Designing a minibinder against a Klebsiella GGDEF domain-containing protein

The starting design is a 68-residue minibinder that lays its third helix and a short strand against a GGDEF domain-containing protein from Klebsiella.

Target sequence: MMMIDIDNFKMINDTWGHPMGDRVILAVADLIKKNVRSEDIVARLGGEEFGVIMTNINPTDAEKFAERIRRTIESRTQNGNSYNIPKTITLSIGLLNIRNTHSTLSQVNHLVDKALYDAKRKGKNCVVAKTLNEMRQ

Starting design: METPEEVYRRVARRHGRTYEGVVRAARRAADEAAKVSPEPMESVEVLIFLGVARGRPPEEVEFLPQFQ

Predicted structure:
């Protein structure tokens, strides 16, 4: 699964206003939807954050998939983009690979949030992957 | 680490709602998402919980339907 956050979104709103921020969100949502499989589930969790659930995918392919989303948003929002966005948009992505069936909602939320936090701390515009492969207790 | 019940109680308090009201709203949001998605109910419930755990009412989690 992935948790996705739009980098520097507050600055976009502060610089170009909330209507531009809304356009950025719509563009990111459109690009994510166009790049997921038909069996994947995508939700906007609120504000500038998105979640993606992927099943029947190994960790290597999940990381390639997350990296493809990251690259696609960056490349499609460069100068002359079709979304009329005045600044290149980048994403920070937390990827969590779940290896067992006994994971709790609290464990999933904690680790994917930590992965996203680590992506931001590494300089944003990157994917950080973690694995939840055993129950804690 | 908060249990799901503790998360729902925190969000209910934050938004001036009852625990039971928020839990019903989350179940309703999951049911509506399942009508428009072939995805397992479990996946829908995870994403609603992630939004609620971040302090959002369940109704603010917006599922993005698959389109051609």
């Amino acid at each position: 699964m992935m948790m996705i956050d739009i980098d520097n979104f507050k600055m976009i709103n502060d610089t170009w206003g909330h209507p531009m921020g809304d356009r950025v969100i719509l563009a990111v949502a459109d690009l994510i939807k166009k790049n997921v499989r038909s069996e994947d589930i995508v939700a906007r969790l609120g504000g500038e954050e998105f979640g993606v659930i992927m099943t029947n995918i190994n960790p290597t392919d999940a990381e390639k998939f997350a990296e493809r989303i990251r690259r696609t948003i960056e490349s499609r929002t460069q100068n002359g983009n079709s979304y009329n966005i005045p600044k290149t948009i980048t994403l920070s992505i937390g990827l969590l690979n779940i290896r067992n069936t006994h994971s709790t909602l609290s464990q999933v939320n904690h680790l994917v949030d930590k992965a996203l936090y680590d992506a931001k701390r590494k300089g944003k515009n990157c994917v950080v992957a973690k694995t939840l492969n055993e129950m804690r207790q | 680490m908060e249990t799901p019940e503790e998360v729902y109680r925190r969000v209910a308090r934050r938004h001036g709602r009852t625990y039971e009201g928020v839990v019903r709203a989350a179940r309703r949001a999951a049911d509506e998402a399942a009508k428009v998605s072939p995805e397992p109910m479990e996946s829908v419930e995870v994403l609603i919980f992630l939004g609620v755990a971040r302090g959002r009412p369940p109704e603010e989690v917006e599922f993005l339907p698959q389109f051609q």

On that helix, binder Leu47 rests on target Ile41, Ala43, Leu45, Gly51 and Ile53, while binder Arg54 forms salt bridges with target Glu49 and Asp113. On the strand, binder Glu62 and Leu64 make backbone hydrogen bonds to target Arg44 and Val42. Every structure and binding effect here is computed, not measured. Each step makes its changes in the parent sequence, the best binder so far, and is compared with it.

1. May I ask whether p.Gly51Ala is bad news for binding? Prediction: neither good nor bad. The added methyl turns a glancing contact with target Leu45 into packing, but binder Leu47 loses target Ala43. The parent sequence stays.

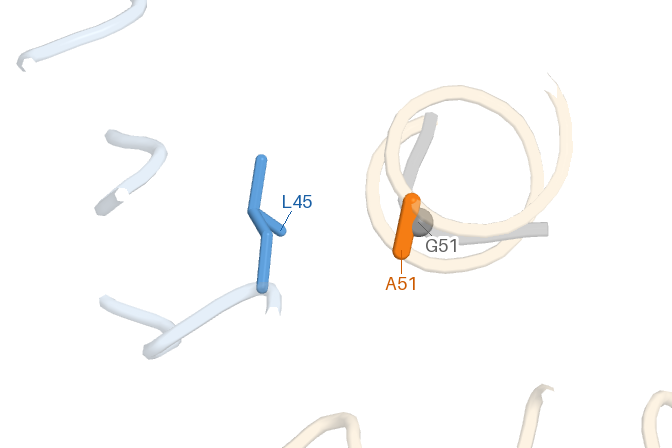
p.Gly51Ala beside target Leu45, with the old side chain gray, the new one orange and target residues blue. Throughout, dashed lines are the polar contacts of just the one model drawn; the description keeps to bonds found in a majority of the models.

2. What's the binding verdict on p.Leu50Met? Prediction: indifferent, no real change. Methionine keeps this helix position against target Met1, Met3 and Leu45, and gives up Asn109. One flexible hydrophobic side chain seems to stand in for another, and the change is not kept.

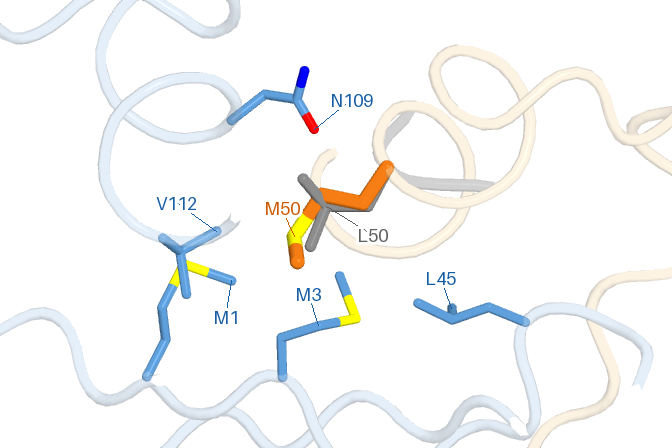
p.Leu50Met with target Met1, Met3, Leu45 and Asn109.

3. Is the effect of p.Val44Met, p.Leu47Ser and p.Arg54Tyr on affinity positive, negative or null? Prediction: strongly negative. The variant has no reliable docked position. In the binder, Val44 only grazes target Ile41, so the likelier causes are losing Leu47's hydrophobic bulk and Arg54's salt bridges, though neither is tested alone.

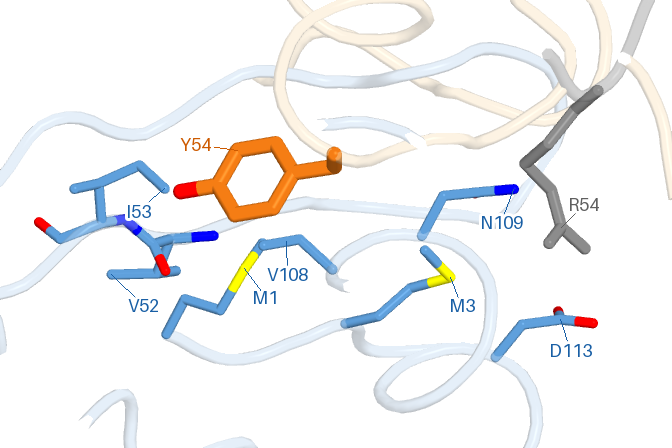
p.Arg54Tyr, laid onto the parent's pose, with target Met1, Met3, Asn109 and Asp113.

4. Does the p.Phe67Lys variant show enhanced affinity over the parent sequence? Prediction: no, comparable. The phenylalanine in the binder's tail only brushes target Lys33, and lysine finds no lasting partner. The ring apparently contributes little.

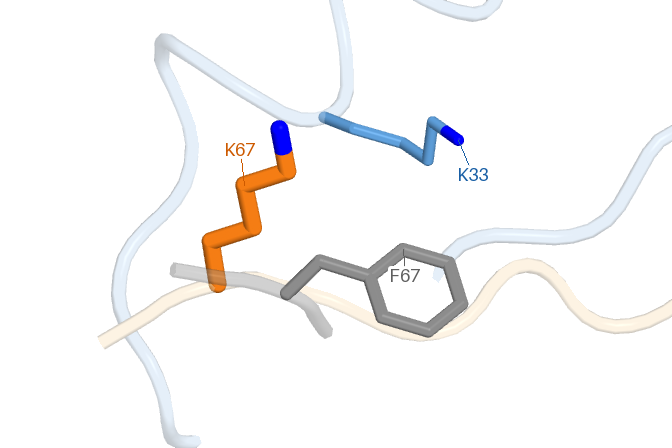
p.Phe67Lys near target Lys33.

5. Would you call p.Leu50Val bad news for binding? Prediction: neither good nor bad. The shorter valine holds target Met1 and Asn109 but no longer reaches Met3 or Leu45, and binder Leu47 loses target Ala43 and Leu45. Position 50 seems to tolerate a looser fit.

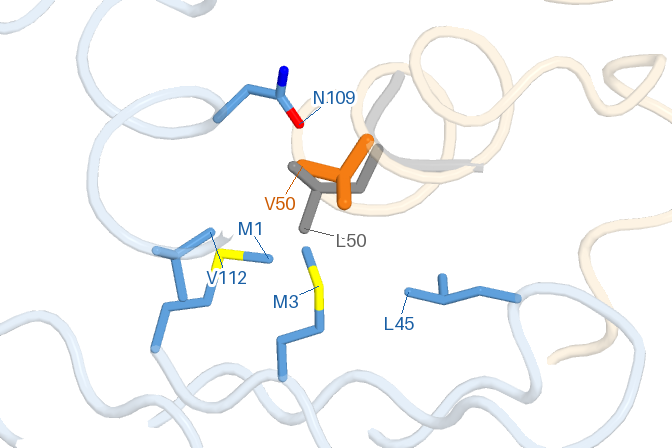
p.Leu50Val with target Met1, Met3, Leu45 and Asn109.

6. What's the verdict on p.Glu2Asp? Prediction: indifferent, with binding about the same. This loop residue hydrogen-bonds to target Ser106 through its backbone, and the bond survives the shorter side chain.

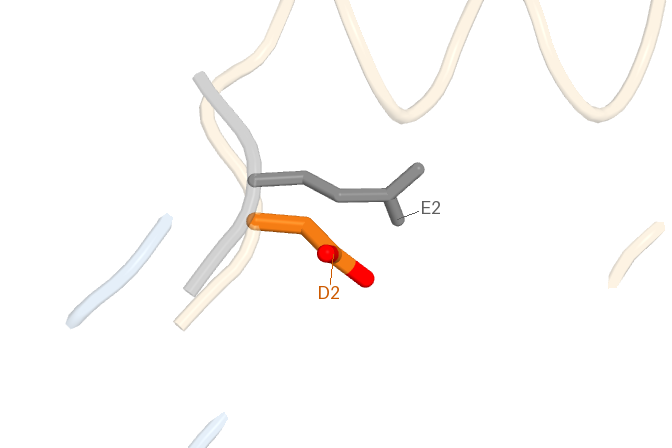
p.Glu2Asp, with no target residue close enough to be drawn.

7. Do p.Met1Gln, p.Phe49Val and p.Phe63Asn have a positive, negative or null effect on affinity? Prediction: strongly negative. No dependable complex emerges. In the parent, binder Met1 lies against target Ser106 and Gln107, binder Phe49 against target Leu105, and binder Phe63 against target Ile41 and Ala43. Stripping so much hydrophobic surface at once is a plausible cause.

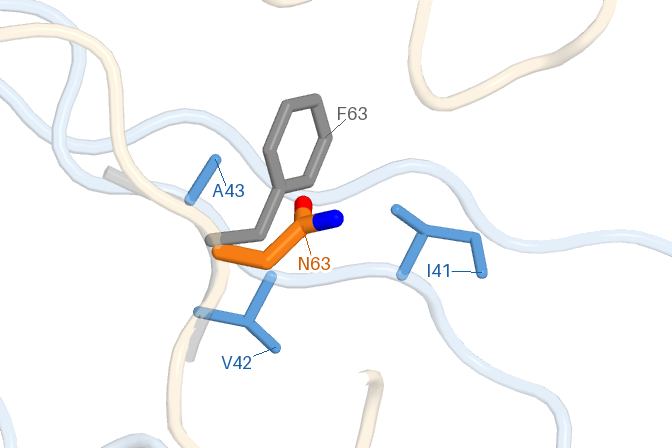
p.Phe63Asn with target Ile41, Val42 and Ala43.

8. Do p.Leu50Phe, p.Glu62Tyr and p.Phe67Tyr enhance affinity over the parent sequence? Prediction: no, it is diminished. Binder Phe50 trades target Leu45 for Val108, binder Tyr62 keeps the backbone bond to target Arg44, and binder Tyr67 still only skims target Lys33. A rigid ring may fit position 50 poorly, but the contacts single out no cause.

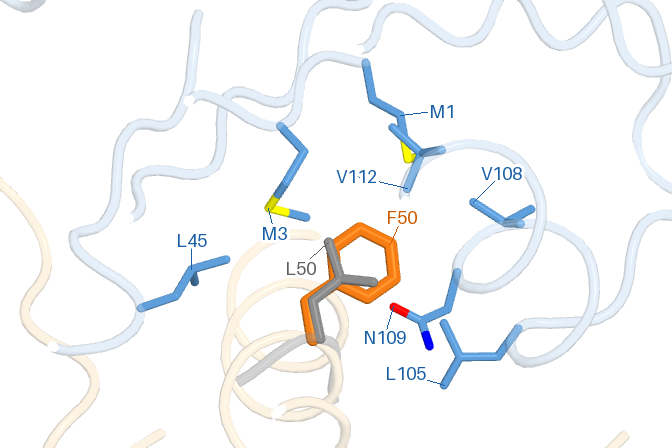
p.Leu50Phe with target Met1, Met3, Leu45, Val108 and Asn109.

9. If you don't mind my asking, is p.Val46Thr bad news for binding? Prediction: no, it's good news. Threonine keeps valine's branched shape and the helix's contacts with target Ile53 and Leu105, while letting go of target Met1. Elsewhere, binder Gln66 gains a hydrogen bond to the backbone of target Ser38. The new hydroxyl has no evident partner, so the benefit may be indirect. This variant becomes the parent sequence.

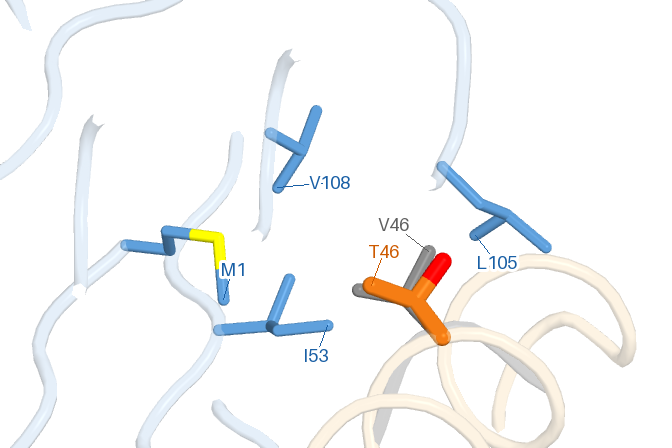
p.Val46Thr with target Met1, Ile53, Leu105 and Val108.

10. What's the binding verdict on p.Thr46His, p.Glu62Asp and p.Leu64Ile? Prediction: unfavorable, weaker binding. Binder His46 exchanges target Ile53 for Met1, the shorter Asp62 lacks the salt bridge that Glu62 makes with target Arg44 in this parent, and binder Ile64 misses target Ala29. Binder Gln66 also leaves target Ser38. The backbone pairing holds, so side-chain losses may be responsible.

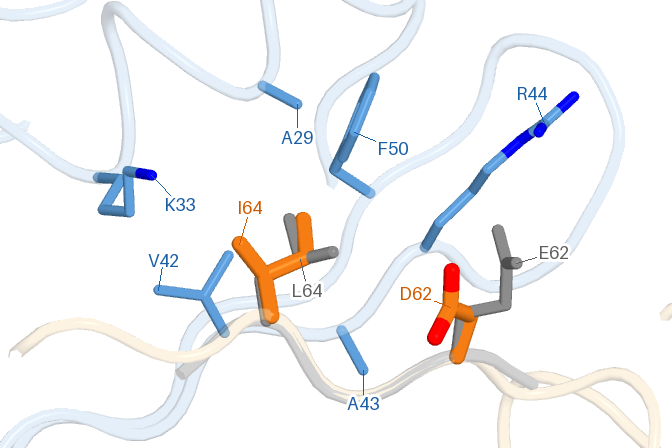
p.Leu64Ile and p.Glu62Asp with target Ala29, Lys33, Val42, Arg44 and Phe50.

11. Is the effect of p.Ala53Glu on affinity positive, negative or null? Prediction: strongly negative. Where alanine on the helix hardly meets target Asn109, glutamate packs against it and forms a hydrogen bond, while binder Gln66 loses target Ser38. These contacts don't account for so large a drop. Perhaps partly burying a charge costs more than the bond repays.

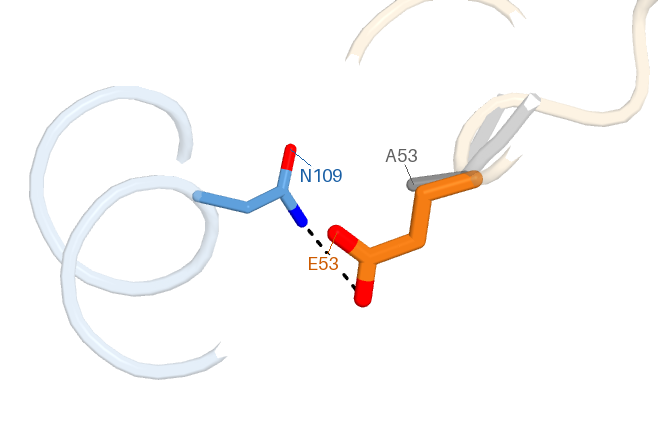
p.Ala53Glu beside target Asn109.

12. Does the variant with p.Phe49Tyr, p.Arg56His and p.Phe67Gln show enhanced affinity? Prediction: yes, enhanced. Binder Arg56 merely lies against target Gly46, whereas His56 also packs against target Leu45 and hydrogen-bonds to the target's Gly46 backbone and Glu49. Binder Tyr49 keeps target Leu105 but drops Asn109, binder Gln67 leaves target Lys33, and binder Arg54 now sits near the like charge of target Lys120. The compact, hydrogen-bonding histidine is the likeliest contributor, though it is not isolated. All three changes enter the parent sequence.

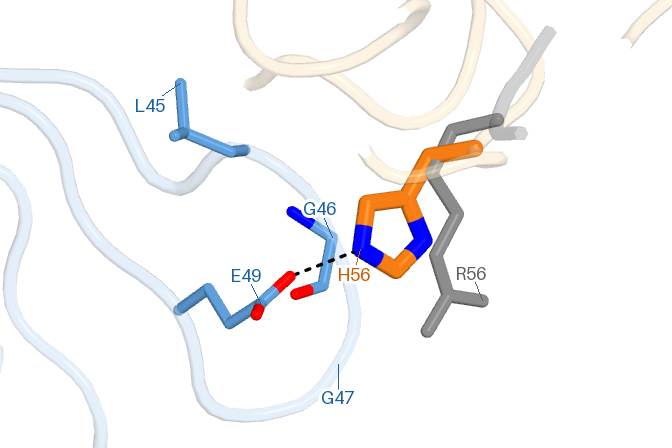
p.Arg56His with target Leu45, Gly46, Gly47 and Glu49.

13. May I ask whether p.Leu47Phe, p.Leu50Met and p.Arg54Leu are bad news for binding? Prediction: yes, bad news. Binder Phe47 spreads onto target Val42 and Val52, and binder Met50 swaps target Asn109 for Leu45. Binder Leu54 touches target Leu45 and Glu49 but cannot form salt bridges, and binder Glu2 and Ser43 lose their target contacts. Since p.Leu50Met alone is neutral in step 2, suspicion falls on the missing charge or the larger ring.

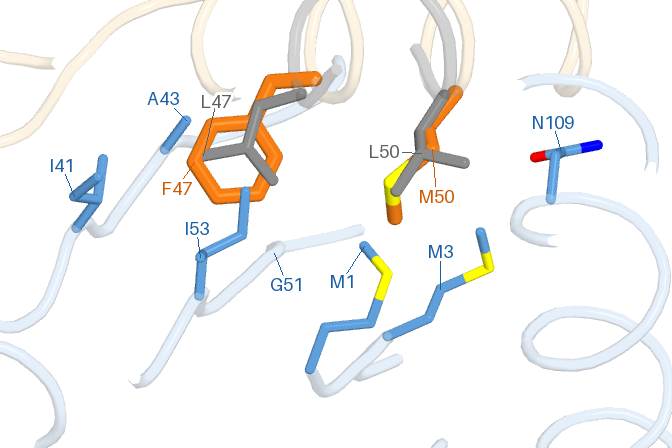
p.Leu47Phe and p.Leu50Met with target Met1, Met3, Ile41, Ala43, Gly51 and Ile53.

14. What's the verdict on p.Leu47Ile, p.Glu60Val and p.Val61Tyr? Prediction: very unfavorable, much weaker binding. Binder Ile47 misses target Ala43, and binder Ser43 and Thr46 both come off target Ile53, despite new contacts elsewhere. In the binder's loop, Val60 stays marginal and Tyr61 meets target Leu45 as valine does. Either the new branching at 47 or the bulk at 61 might unseat the helix.

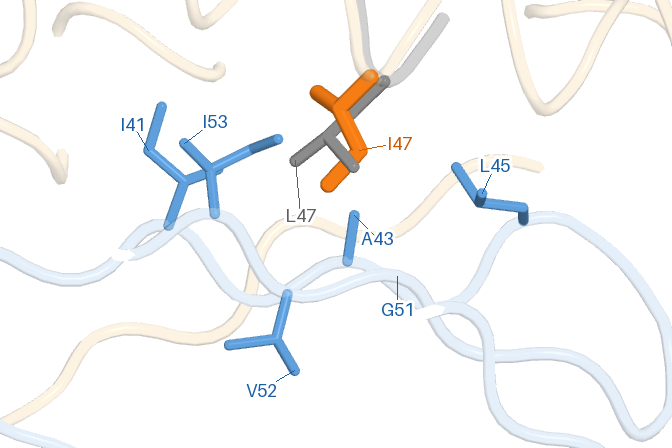
p.Leu47Ile with target Ile41, Ala43, Leu45, Gly51 and Ile53.

15. Is the effect of p.Leu64Ala on affinity positive, negative or null? Prediction: null. Alanine gives up target Ala29 and Phe50 but keeps Lys33, Val42 and the backbone bond, and binder Gln67 settles against target Lys33. The strand pairing may matter more than leucine's bulk. The parent sequence keeps leucine.

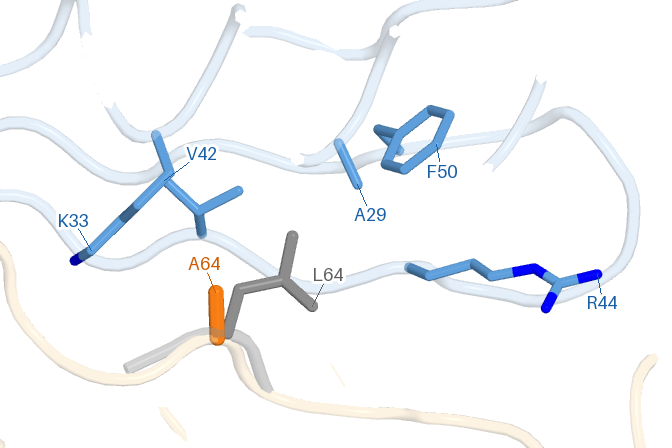
p.Leu64Ala with target Ala29, Lys33, Val42 and Phe50.

16. Do p.Leu47Arg, p.Arg54Gly and p.Phe63His enhance affinity over the parent sequence? Prediction: no, it is greatly diminished. The binder cannot be placed with confidence. Arginine brings a charge to the hydrophobic patch around target Ile41 and Ile53, glycine removes the salt bridges and may loosen the helix, and histidine makes the ring over target Ala43 more polar. Any of these could contribute.

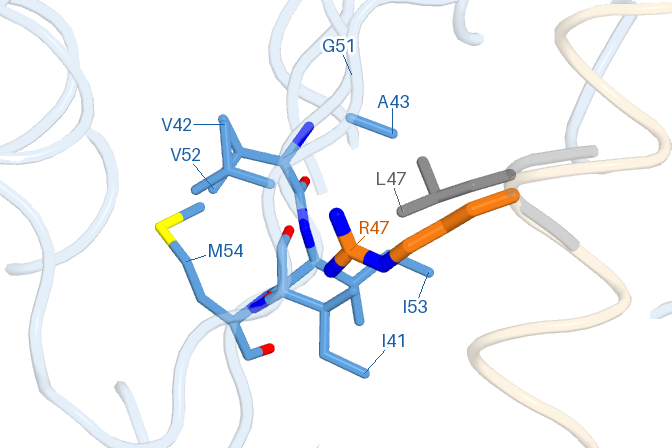
p.Leu47Arg, laid onto the parent's pose, with target Ile41, Ala43, Gly51 and Ile53.

17. Would you call p.Ser37Val, p.Glu39Met and p.Val61Tyr bad news for binding? Prediction: yes, very bad news. Binder Val37 loses serine's faint touch on target Ile41, while binder Met39 still meets target Glu39 and Ile41, and binder Tyr61 target Leu45. However, binder Leu47 loses target Ala43, and binder His56 loses its bond to target Gly46. Tyr61 is shared with step 14, which hints at crowding without proving it.

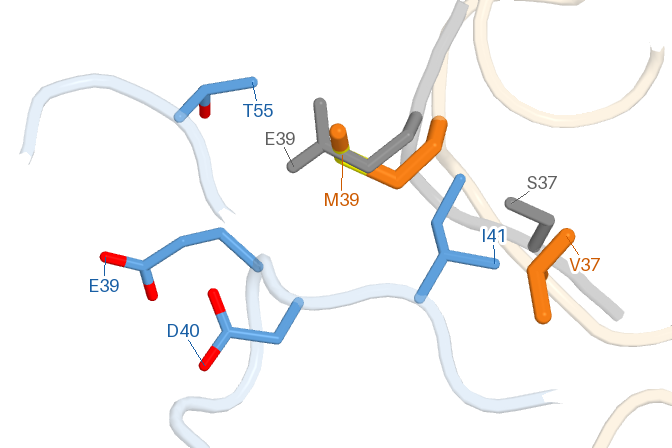
p.Glu39Met and p.Ser37Val with target Glu39, Asp40, Ile41 and Thr55.

18. What's the binding verdict on p.Tyr49Leu, p.Arg54Gln and p.Val61His? Prediction: very unfavorable, much weaker binding. No trustworthy arrangement is found. The binder loses its ring against target Leu105 and its charge facing target Glu49 and Asp113, and has a larger residue beside target Leu45. Their separate effects are unknown.

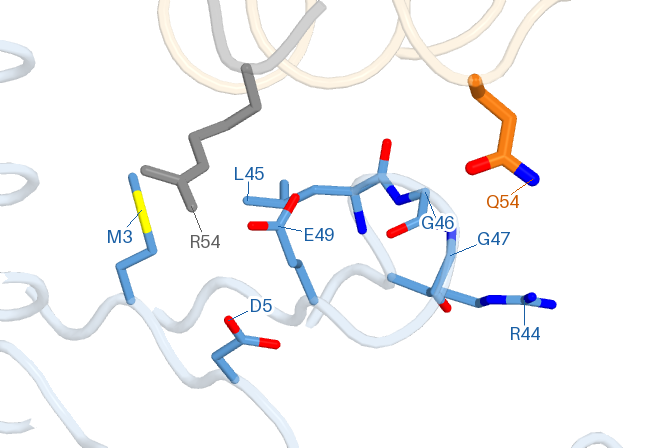
p.Arg54Gln, laid onto the parent's pose, with target Met3, Asp5, Leu45 and Glu49.

19. Do p.Glu39Met, p.Glu60Asp and p.Leu64Tyr have a positive, negative or null effect on affinity? Prediction: positive. Binder Tyr64 keeps all of leucine's contacts and extends to target Ala43 and Arg44. Binder Met39 leaves target Glu39 but stays on Ile41, where binder Pro40 joins it. Binder Asp60 remains peripheral, and binder Gln66 loses its bond to target Asp40. The broad ring plausibly helps, though the changes are not separated, and Met39 also appears in the poor step 17 variant. All three are kept.

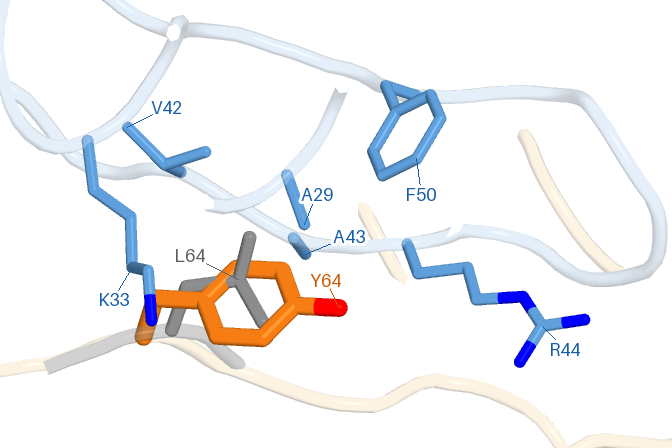
p.Leu64Tyr with target Ala29, Lys33, Val42, Ala43, Arg44 and Phe50.

The best design overall combines the changes from steps 9, 12 and 19. Its interface is modelled with confidence, and its predicted binding is far better than the starting design's.

Final design: METPEEVYRRVARRHGRTYEGVVRAARRAADEAAKVSPMPMESVETLIYLGVARGHPPEDVEFYPQQQ

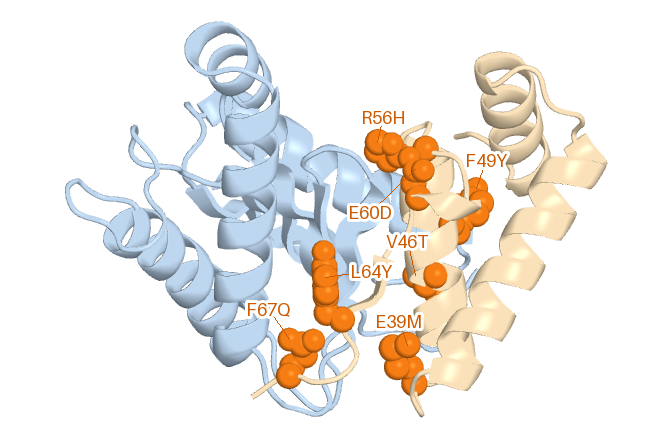
The final complex, with the target pale blue, the binder pale orange and side chains that differ from the start as orange spheres.

What does this target want from a binder? The predictions favor a helix with leucine at 47 on the hydrophobic patch of target Ile41, Ala43, Leu45 and Ile53, and arginine at 54 facing target Glu49 and Asp113. They also favor a strand whose backbone pairs with target Val42 and Arg44, carrying phenylalanine at 63. Every variant that replaces binder Leu47, Arg54, Phe63 or Val61 fares worse, although always alongside other changes.

Around that core, the predictions favor threonine at binder position 46, the only gain traced to a single change. As parts of successful combinations, they favor histidine at 56 bonding to target Gly46 and Glu49, tyrosine at 64 reaching from target Ala29 to Phe50, and an aromatic ring at 49 against target Leu105. Position 50 accepts leucine, methionine or valine, and positions 2 and 67 appear forgiving. The predictions argue against glutamate at 53 and, less directly, against polar or charged residues at 47, an uncharged residue at 54 and rings at 61.